Designing a nanobody against a halobacterial output domain

A phenylalanine on a beta strand is the only aromatic residue at this site on a halobacterial output domain-containing protein from Halobacteria. The rest of the site is drawn from strands, loops and helices, and mixes nonpolar with charged side chains.

Target sequence: MDRLFPATYSAGDPRSNVVENGTSHRIDDDETPVQVVVDAVATAENQDATSLSPIYNVVASDALNRLLADNQGDVEVSFTYHGYQVAASSAEVVLKPVE

Starting nanobody: QVQLVESGGGLVQAGGSLRLSCGASGTDVSKNTMGWYRQASGKQRELVASILSGDITVYADSVKGRFTISRDNAKNTVYLQMNSLKPEDTAVYYCKAAEDFYSIDNAYWGQGTQVTVSS

Here is the predicted structure of the unmutated complex.
Amino acid sequence: MDRLFPATYSAGDPRSNVVENGTSHRIDDDETPVQVVVDAVATAENQDATSLSPIYNVVASDALNRLLADNQGDVEVSFTYHGYQVAASSAEVVLKPVE
Amino acid sequence: QVQLVESGGGLVQAGGSLRLSCGASGTDVSKNTMGWYRQASGKQRELVASILSGDITVYADSVKGRFTISRDNAKNTVYLQMNSLKPEDTAVYYCKAAEDFYSIDNAYWGQGTQVTVSS
Repeated sequence: MDRLFPATYSAGDPRSNVVENGTSHRIDDDETPVQVVVDAVATAENQDATSLSPIYNVVASDALNRLLADNQGDVEVSFTYHGYQVAASSAEVVLKPVE
Repeated sequence: QVQLVESGGGLVQAGGSLRLSCGASGTDVSKNTMGWYRQASGKQRELVASILSGDITVYADSVKGRFTISRDNAKNTVYLQMNSLKPEDTAVYYCKAAEDFYSIDNAYWGQGTQVTVSS
């Protein structure tokens, strides 16, 4: 079997999808938006979540979680974290590189 | 005394654009959560967009991708750029200043500016 070019995969993250202009990460019922943001960025950086700068330096974690929970998916919150443009709704987190 | 004055409303055809301004006095827009809300006739006032500390932005799903909130701290002014306007966007638009997003009792409101989008 001869491969002239290596394939590029998102093989290590069954929870993410490639979407237009970024990656989308589902928020399951037992997760918070903050947990998913940190985990998605850690995966994108190929690091443990504990190796990232704390998200509370960028956004009040309780405020983000509450804002998305209280608005029943009717809003989107955007901010920059660890070099990514983060867009969070009640159902998903979308990451895009800030470049 | 805190005052918020909205301007930039008017009549525009569907697909058009408007830019709303909210000039603040008696408080700094940089130290507040600032937001735009709208109220169509006979309906409840609803969030359109908000800009929080650290320039975190919040948009209602009905306007994301079409509207952009921003602020100019030197002019003590918050803006709402509204593109691709639809008749459903017709409402009185209000500026809000508050210590945080959830503040109700300590929020300041402008008098509103009418936006009318004709089909």

All structures and effects on binding here are computed, not measured, and may be mistaken. Residues are numbered sequentially along each chain, not by an antibody scheme.

At the start, the nanobody's CDR2 and the adjoining framework run along the target from Asp74 to Phe79, with framework Lys64 forming a salt bridge to the target's Glu76. CDR3 meets a target helix at Arg66 and Leu67. Each variant is made from the working design, the best so far, and compared with it. All substitutions are in the nanobody.

Phe101 in CDR3 rests against the target's Leu67. What does F101P do?

Result: Predicted affinity falls sharply, and no reliable pose emerges. Proline probably cannot cover the leucine as the aromatic ring does, and it may also bend the loop.

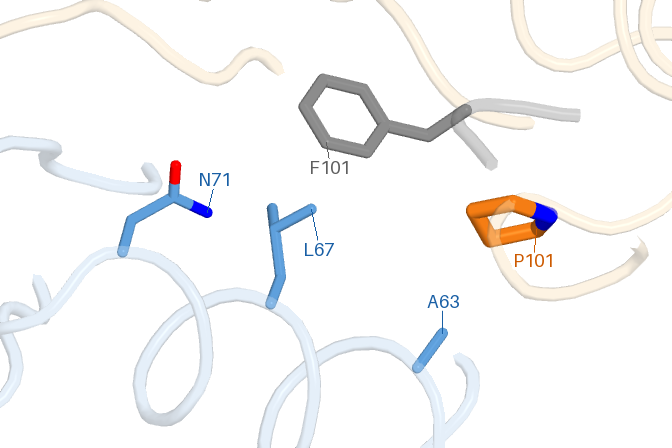
F101P near target Ala63, Leu67 and Asn71, with the old side chain gray, the new one orange and target residues blue. Dashes in these pictures mark polar contacts in a single prediction; the text goes by what most predictions agree on, which may be fewer bonds.

In CDR2, Ile56 touches the target's Val59 and Phe79, and Thr57 makes a backbone hydrogen bond with its Ser78. Tyr102 in CDR3 lies against target Arg66 and Leu67 and hydrogen-bonds to their backbone. How do I56T, T57K and Y102R fare together?

Result: The combination is predicted to impair binding severely, leaving no dependable pose. Added polarity at a nonpolar patch or a positive charge beside Arg66 could be responsible, but the effects cannot be separated.

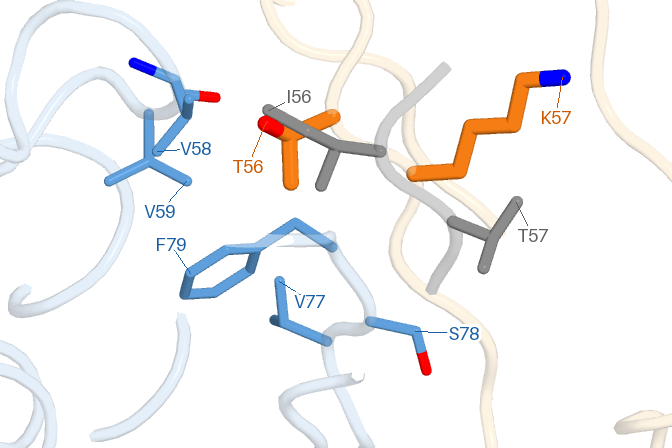
I56T and T57K near target Val58, Val59, Val77, Ser78 and Phe79.

The nanobody's Val58, in CDR2, nestles among the target's Leu67, Val75 and Val77. What follows from V58W?

Result: Predicted affinity drops steeply, and the nanobody cannot be placed with confidence. Tryptophan is likely too large for this space between helix and strand.

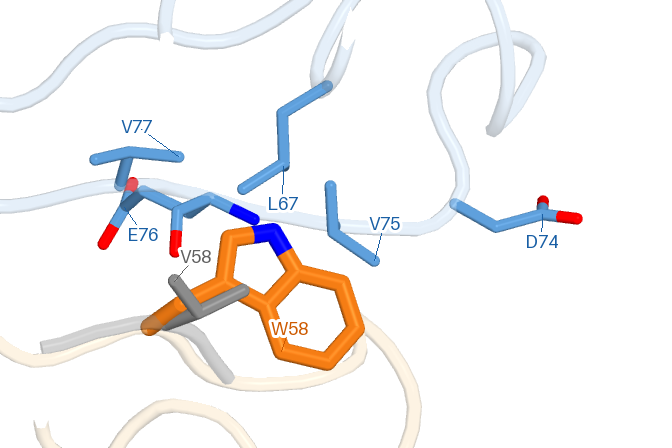
V58W overlaid on the earlier design's pose, near target Leu67, Val75 and Val77.

Ile56 contacts the target's Val59 and Phe79, while Thr57 and Tyr59, also in CDR2, pair backbone to backbone with its Ser78 and Glu76. What happens with I56F, T57P and Y59L?

Result: Binding is predicted to be far weaker, with no trustworthy pose. Proline has no backbone NH to donate and could disrupt the pairing at Ser78, though either other substitution may contribute.

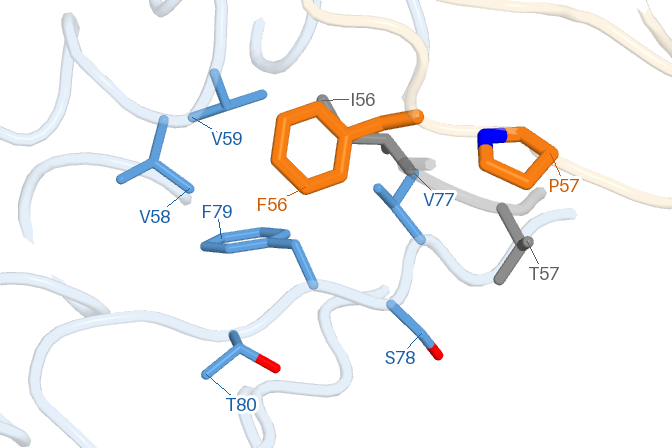
I56F and T57P near target Val59, Ser78 and Phe79.

What if I56N alone replaces the isoleucine that lies against the target's Val59 and Phe79?

Result: This variant is predicted to impair binding greatly, and its placement is uncertain. Asparagine is close to isoleucine in size, so the likely problem is a polar amide facing nonpolar side chains.

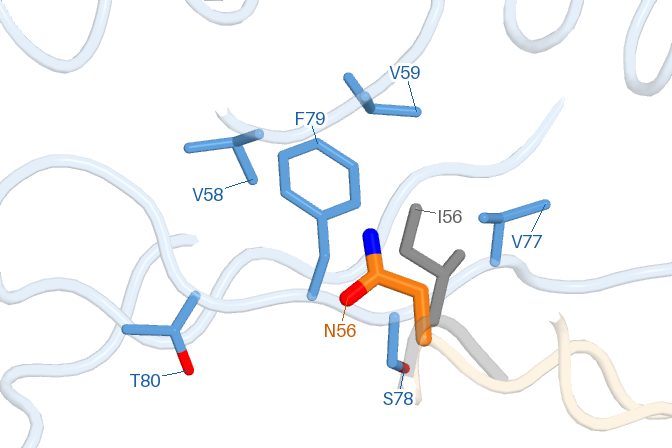
I56N overlaid on the earlier design's pose, near target Val59 and Phe79.

Thr57 meets the target's Ser78 through its backbone. What is the effect of T57L?

Result: Predicted affinity rises, and Leu57 enters the working design. The backbone hydrogen bond remains and the leucine gains no steady contact, so the contacts do not explain the improvement.

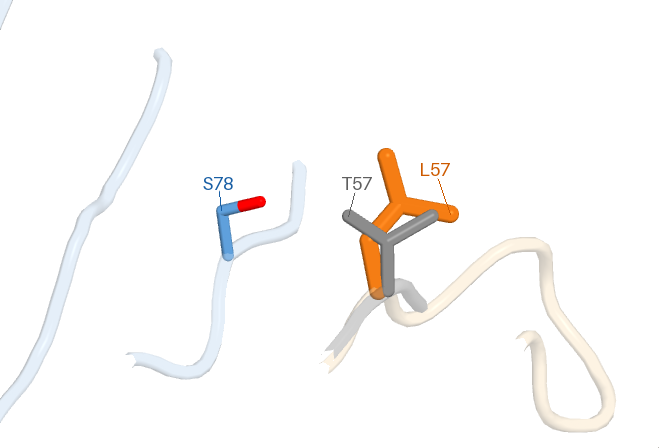
T57L beside target Ser78.

Asn106 in CDR3 has no lasting contact with the target. How does N106G compare?

Result: Predicted affinity is essentially unchanged. Glycine makes no steady contact either, consistent with a position outside the interface, and the working design keeps Asn106.

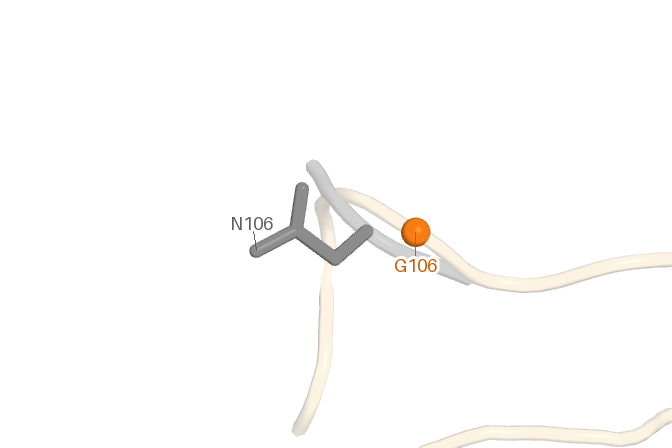
N106G, with no target residue near enough to draw.

Leu57 holds the backbone hydrogen bond to the target's Ser78. What comes of swapping it for its isomer, L57I?

Result: The swap is predicted to impair binding, so leucine stays. The hydrogen bond survives. Isoleucine and threonine both branch next to the backbone and both trail leucine, which suggests that such branching fits less well here.

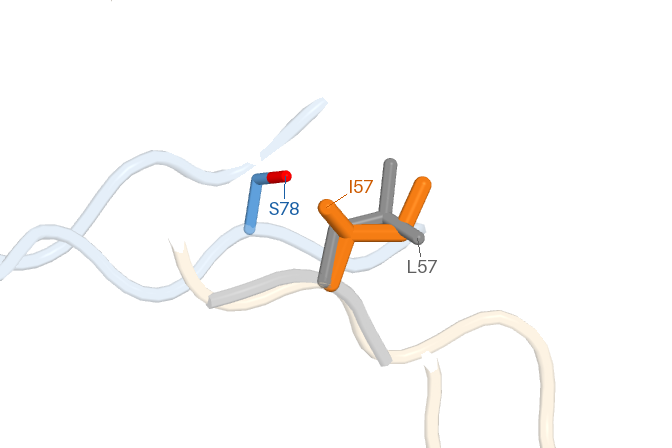
L57I beside target Ser78.

In the working design, the nanobody's Val58 sits against the target's Val75 and Val77. What does V58S bring?

Result: Predicted affinity falls a long way, and no convincing pose remains. Small, polar serine probably leaves the target's valines poorly covered. Taken with the tryptophan variant, this suggests a need for a nonpolar side chain of modest size.

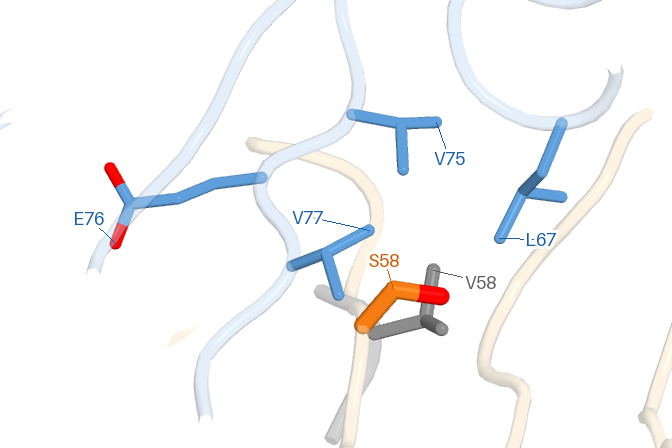
V58S near target Leu67, Val75, Glu76 and Val77.

Tyr102 leans on the target's Arg66 and Leu67, and now hydrogen-bonds to the Leu67 backbone and to Asp70. What happens when Y102F removes its hydroxyl?

Result: The substitution is predicted to improve binding and is carried forward. The hydrogen bonds disappear, but the ring keeps Arg66 and Leu67 and also reaches the target's Ala63. Elsewhere, the nanobody's Ile56 and Val58 regain contact with target Phe79 and Leu67, respectively, although its Asp61 comes close to the like-charged target Asp74. Closer nonpolar packing appears to outweigh the lost bonds.

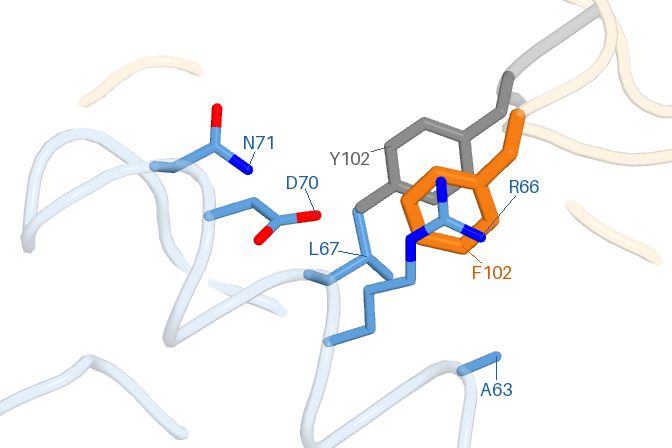
Y102F near target Ala63, Arg66, Leu67 and Asp70.

Phe102 spans the target's Ala63, Arg66 and Leu67. How does F102L fare?

Result: Predicted affinity falls, and Phe102 is retained. Leucine touches only Arg66. Being nonpolar is apparently not enough, and this stretch of helix seems to need the reach and flat face of a ring.

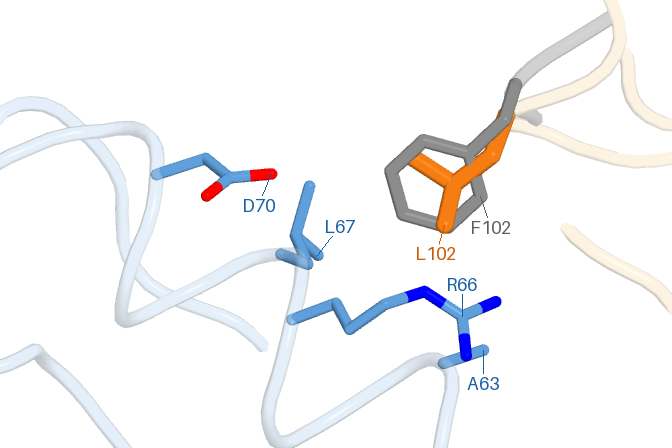
F102L near target Ala63, Arg66, Leu67 and Asp70.

Ile56 lies against the target's Val59 and Phe79. What does I56P do?

Result: Predicted affinity goes up, and the working design takes on Pro56. Proline touches the same residues, so new contacts are not the explanation. Unlike asparagine it keeps the surface nonpolar, and its ring may hold CDR2 in a suitable shape.

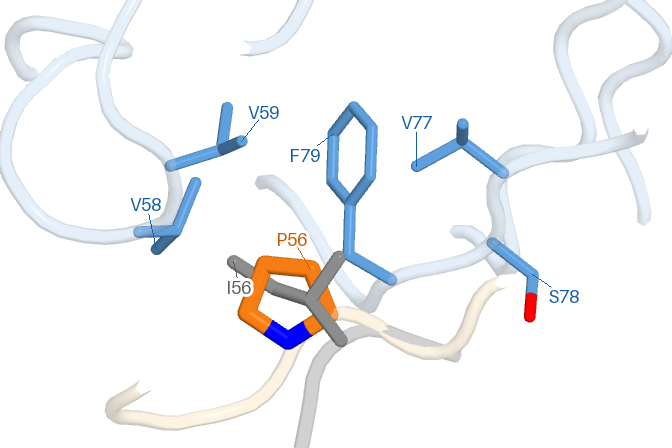
I56P near target Val59 and Phe79.

Asp55 in CDR2 only grazes the target's Ser78. The nanobody's Val58 contacts target Leu67, Val75 and Val77, and its Phe102 contacts Ala63, Arg66 and Leu67. What is the joint effect of D55Q, V58P and F102M?

Result: Together they are predicted to impair binding badly, and no pose is reliable. Proline could distort the paired strand and methionine gives up the aromatic ring, but this variant cannot assign the blame.

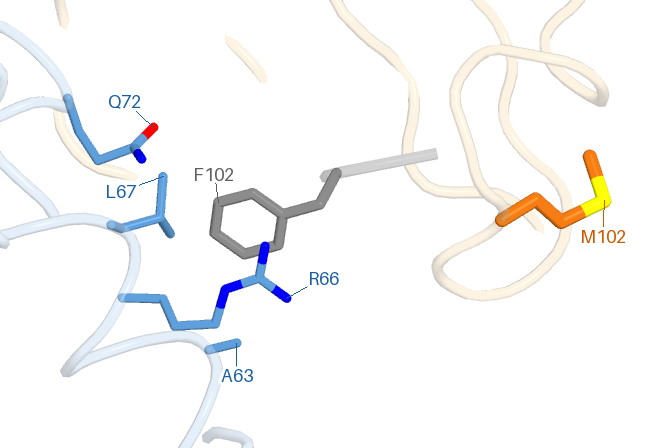
F102M overlaid on the earlier design's pose, near target Ala63, Arg66 and Leu67.

Pro56 touches the target's Val59 and Phe79, Leu57 pairs with its Ser78, and Asp105 in CDR3 has no steady partner. What follows from P56I, L57T and D105G?

Result: Predicted affinity plunges, and the pose becomes uncertain. Reversing two earlier gains probably accounts for some of this. Yet Ile56 and Thr57 allow a defined pose in the starting design, so glycine at 105 may also matter, perhaps by loosening CDR3.

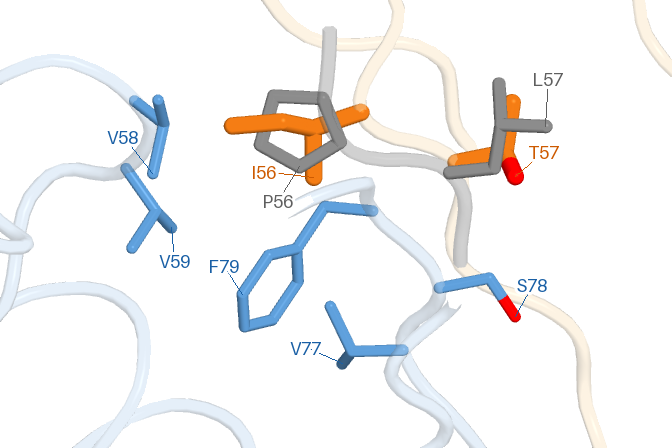
P56I and L57T near target Val59, Ser78 and Phe79.

The backbone of the nanobody's Tyr59 hydrogen-bonds with that of the target's Glu76. What is the outcome of Y59P?

Result: A large loss of affinity is predicted, with no credible pose. Proline removes the backbone NH and restricts the chain, which likely breaks the strand pairing.

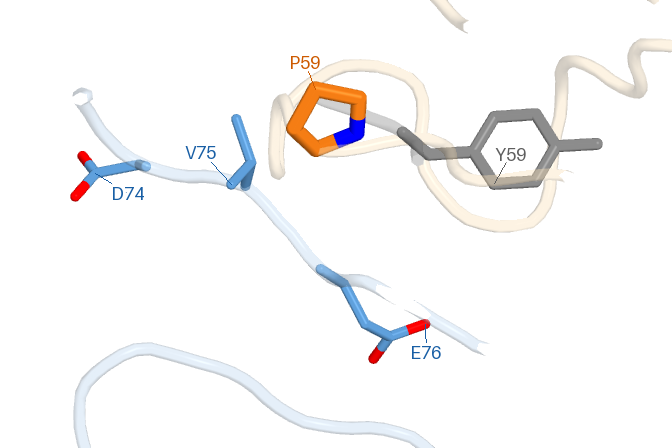
Y59P overlaid on the earlier design's pose, near target Asp74, Val75 and Glu76.

Ser53 in CDR2 and Glu99 and Ser103 in CDR3 make no steady contact with the target. How do S53L, E99P and S103A perform together?

Result: The set is predicted to improve binding, and all three join the working design. None gains a steady contact, so any benefit is presumably indirect, perhaps through loop shape. No single substitution can be credited.

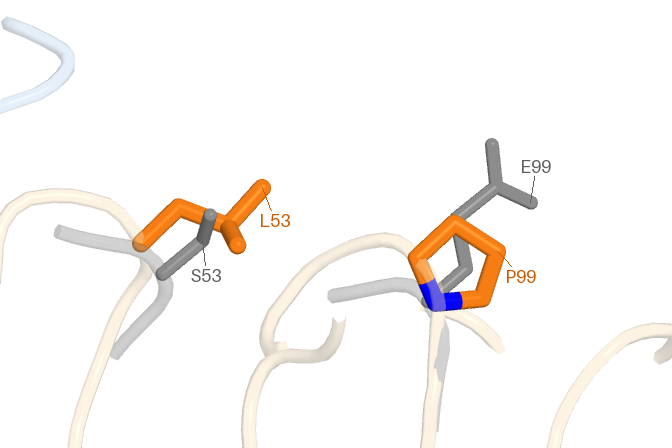
S53L and E99P, with no target residue near enough to draw.

Gly54 in CDR2 just brushes the target's own Val58. What does G54A change?

Result: Predicted affinity stays about level, and Gly54 remains. Alanine does settle against that valine, but the added contact brings no clear benefit.

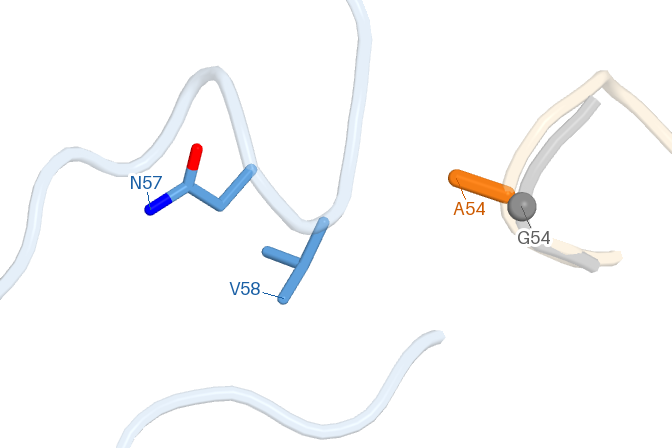
G54A near target Asn57 and Val58.

The best design overall carries S53L, I56P, T57L, E99P, Y102F and S103A. It has a confidently modelled interface and is predicted to bind far better than the starting nanobody.

Final nanobody: QVQLVESGGGLVQAGGSLRLSCGASGTDVSKNTMGWYRQASGKQRELVASILLGDPLVYADSVKGRFTISRDNAKNTVYLQMNSLKPEDTAVYYCKAAPDFFAIDNAYWGQGTQVTVSS

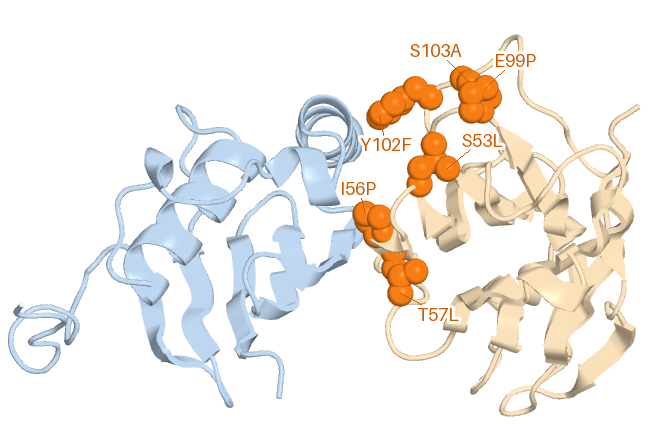
The final complex, with the target pale blue, the nanobody pale orange and side chains that differ from the start as orange spheres.

The predictions favor a binder that pairs with the target's strand and covers the nonpolar surface beside it. Nanobody positions 57, 59 and 61 make backbone hydrogen bonds with the target's Ser78, Glu76 and Asp74, with leucine the best residue tried at 57. The nanobody's Lys64 adds a salt bridge to Glu76, though its worth is untested.

Compact nonpolar side chains are favored along CDR2: proline at 56 against the target's Val59 and Phe79, and valine at 58 against its Leu67, Val75 and Val77. On the target's helix, the predictions favor phenylalanine at both CDR3 positions, 101 against Leu67 and 102 across Ala63, Arg66 and Leu67.

They disfavor a polar residue at 56, a bulky or small polar one at 58, branching next to the backbone at 57, and loss of the aromatic ring at 102. Proline depends on its place: it is favored at 56 but is one to avoid at 59 and 101.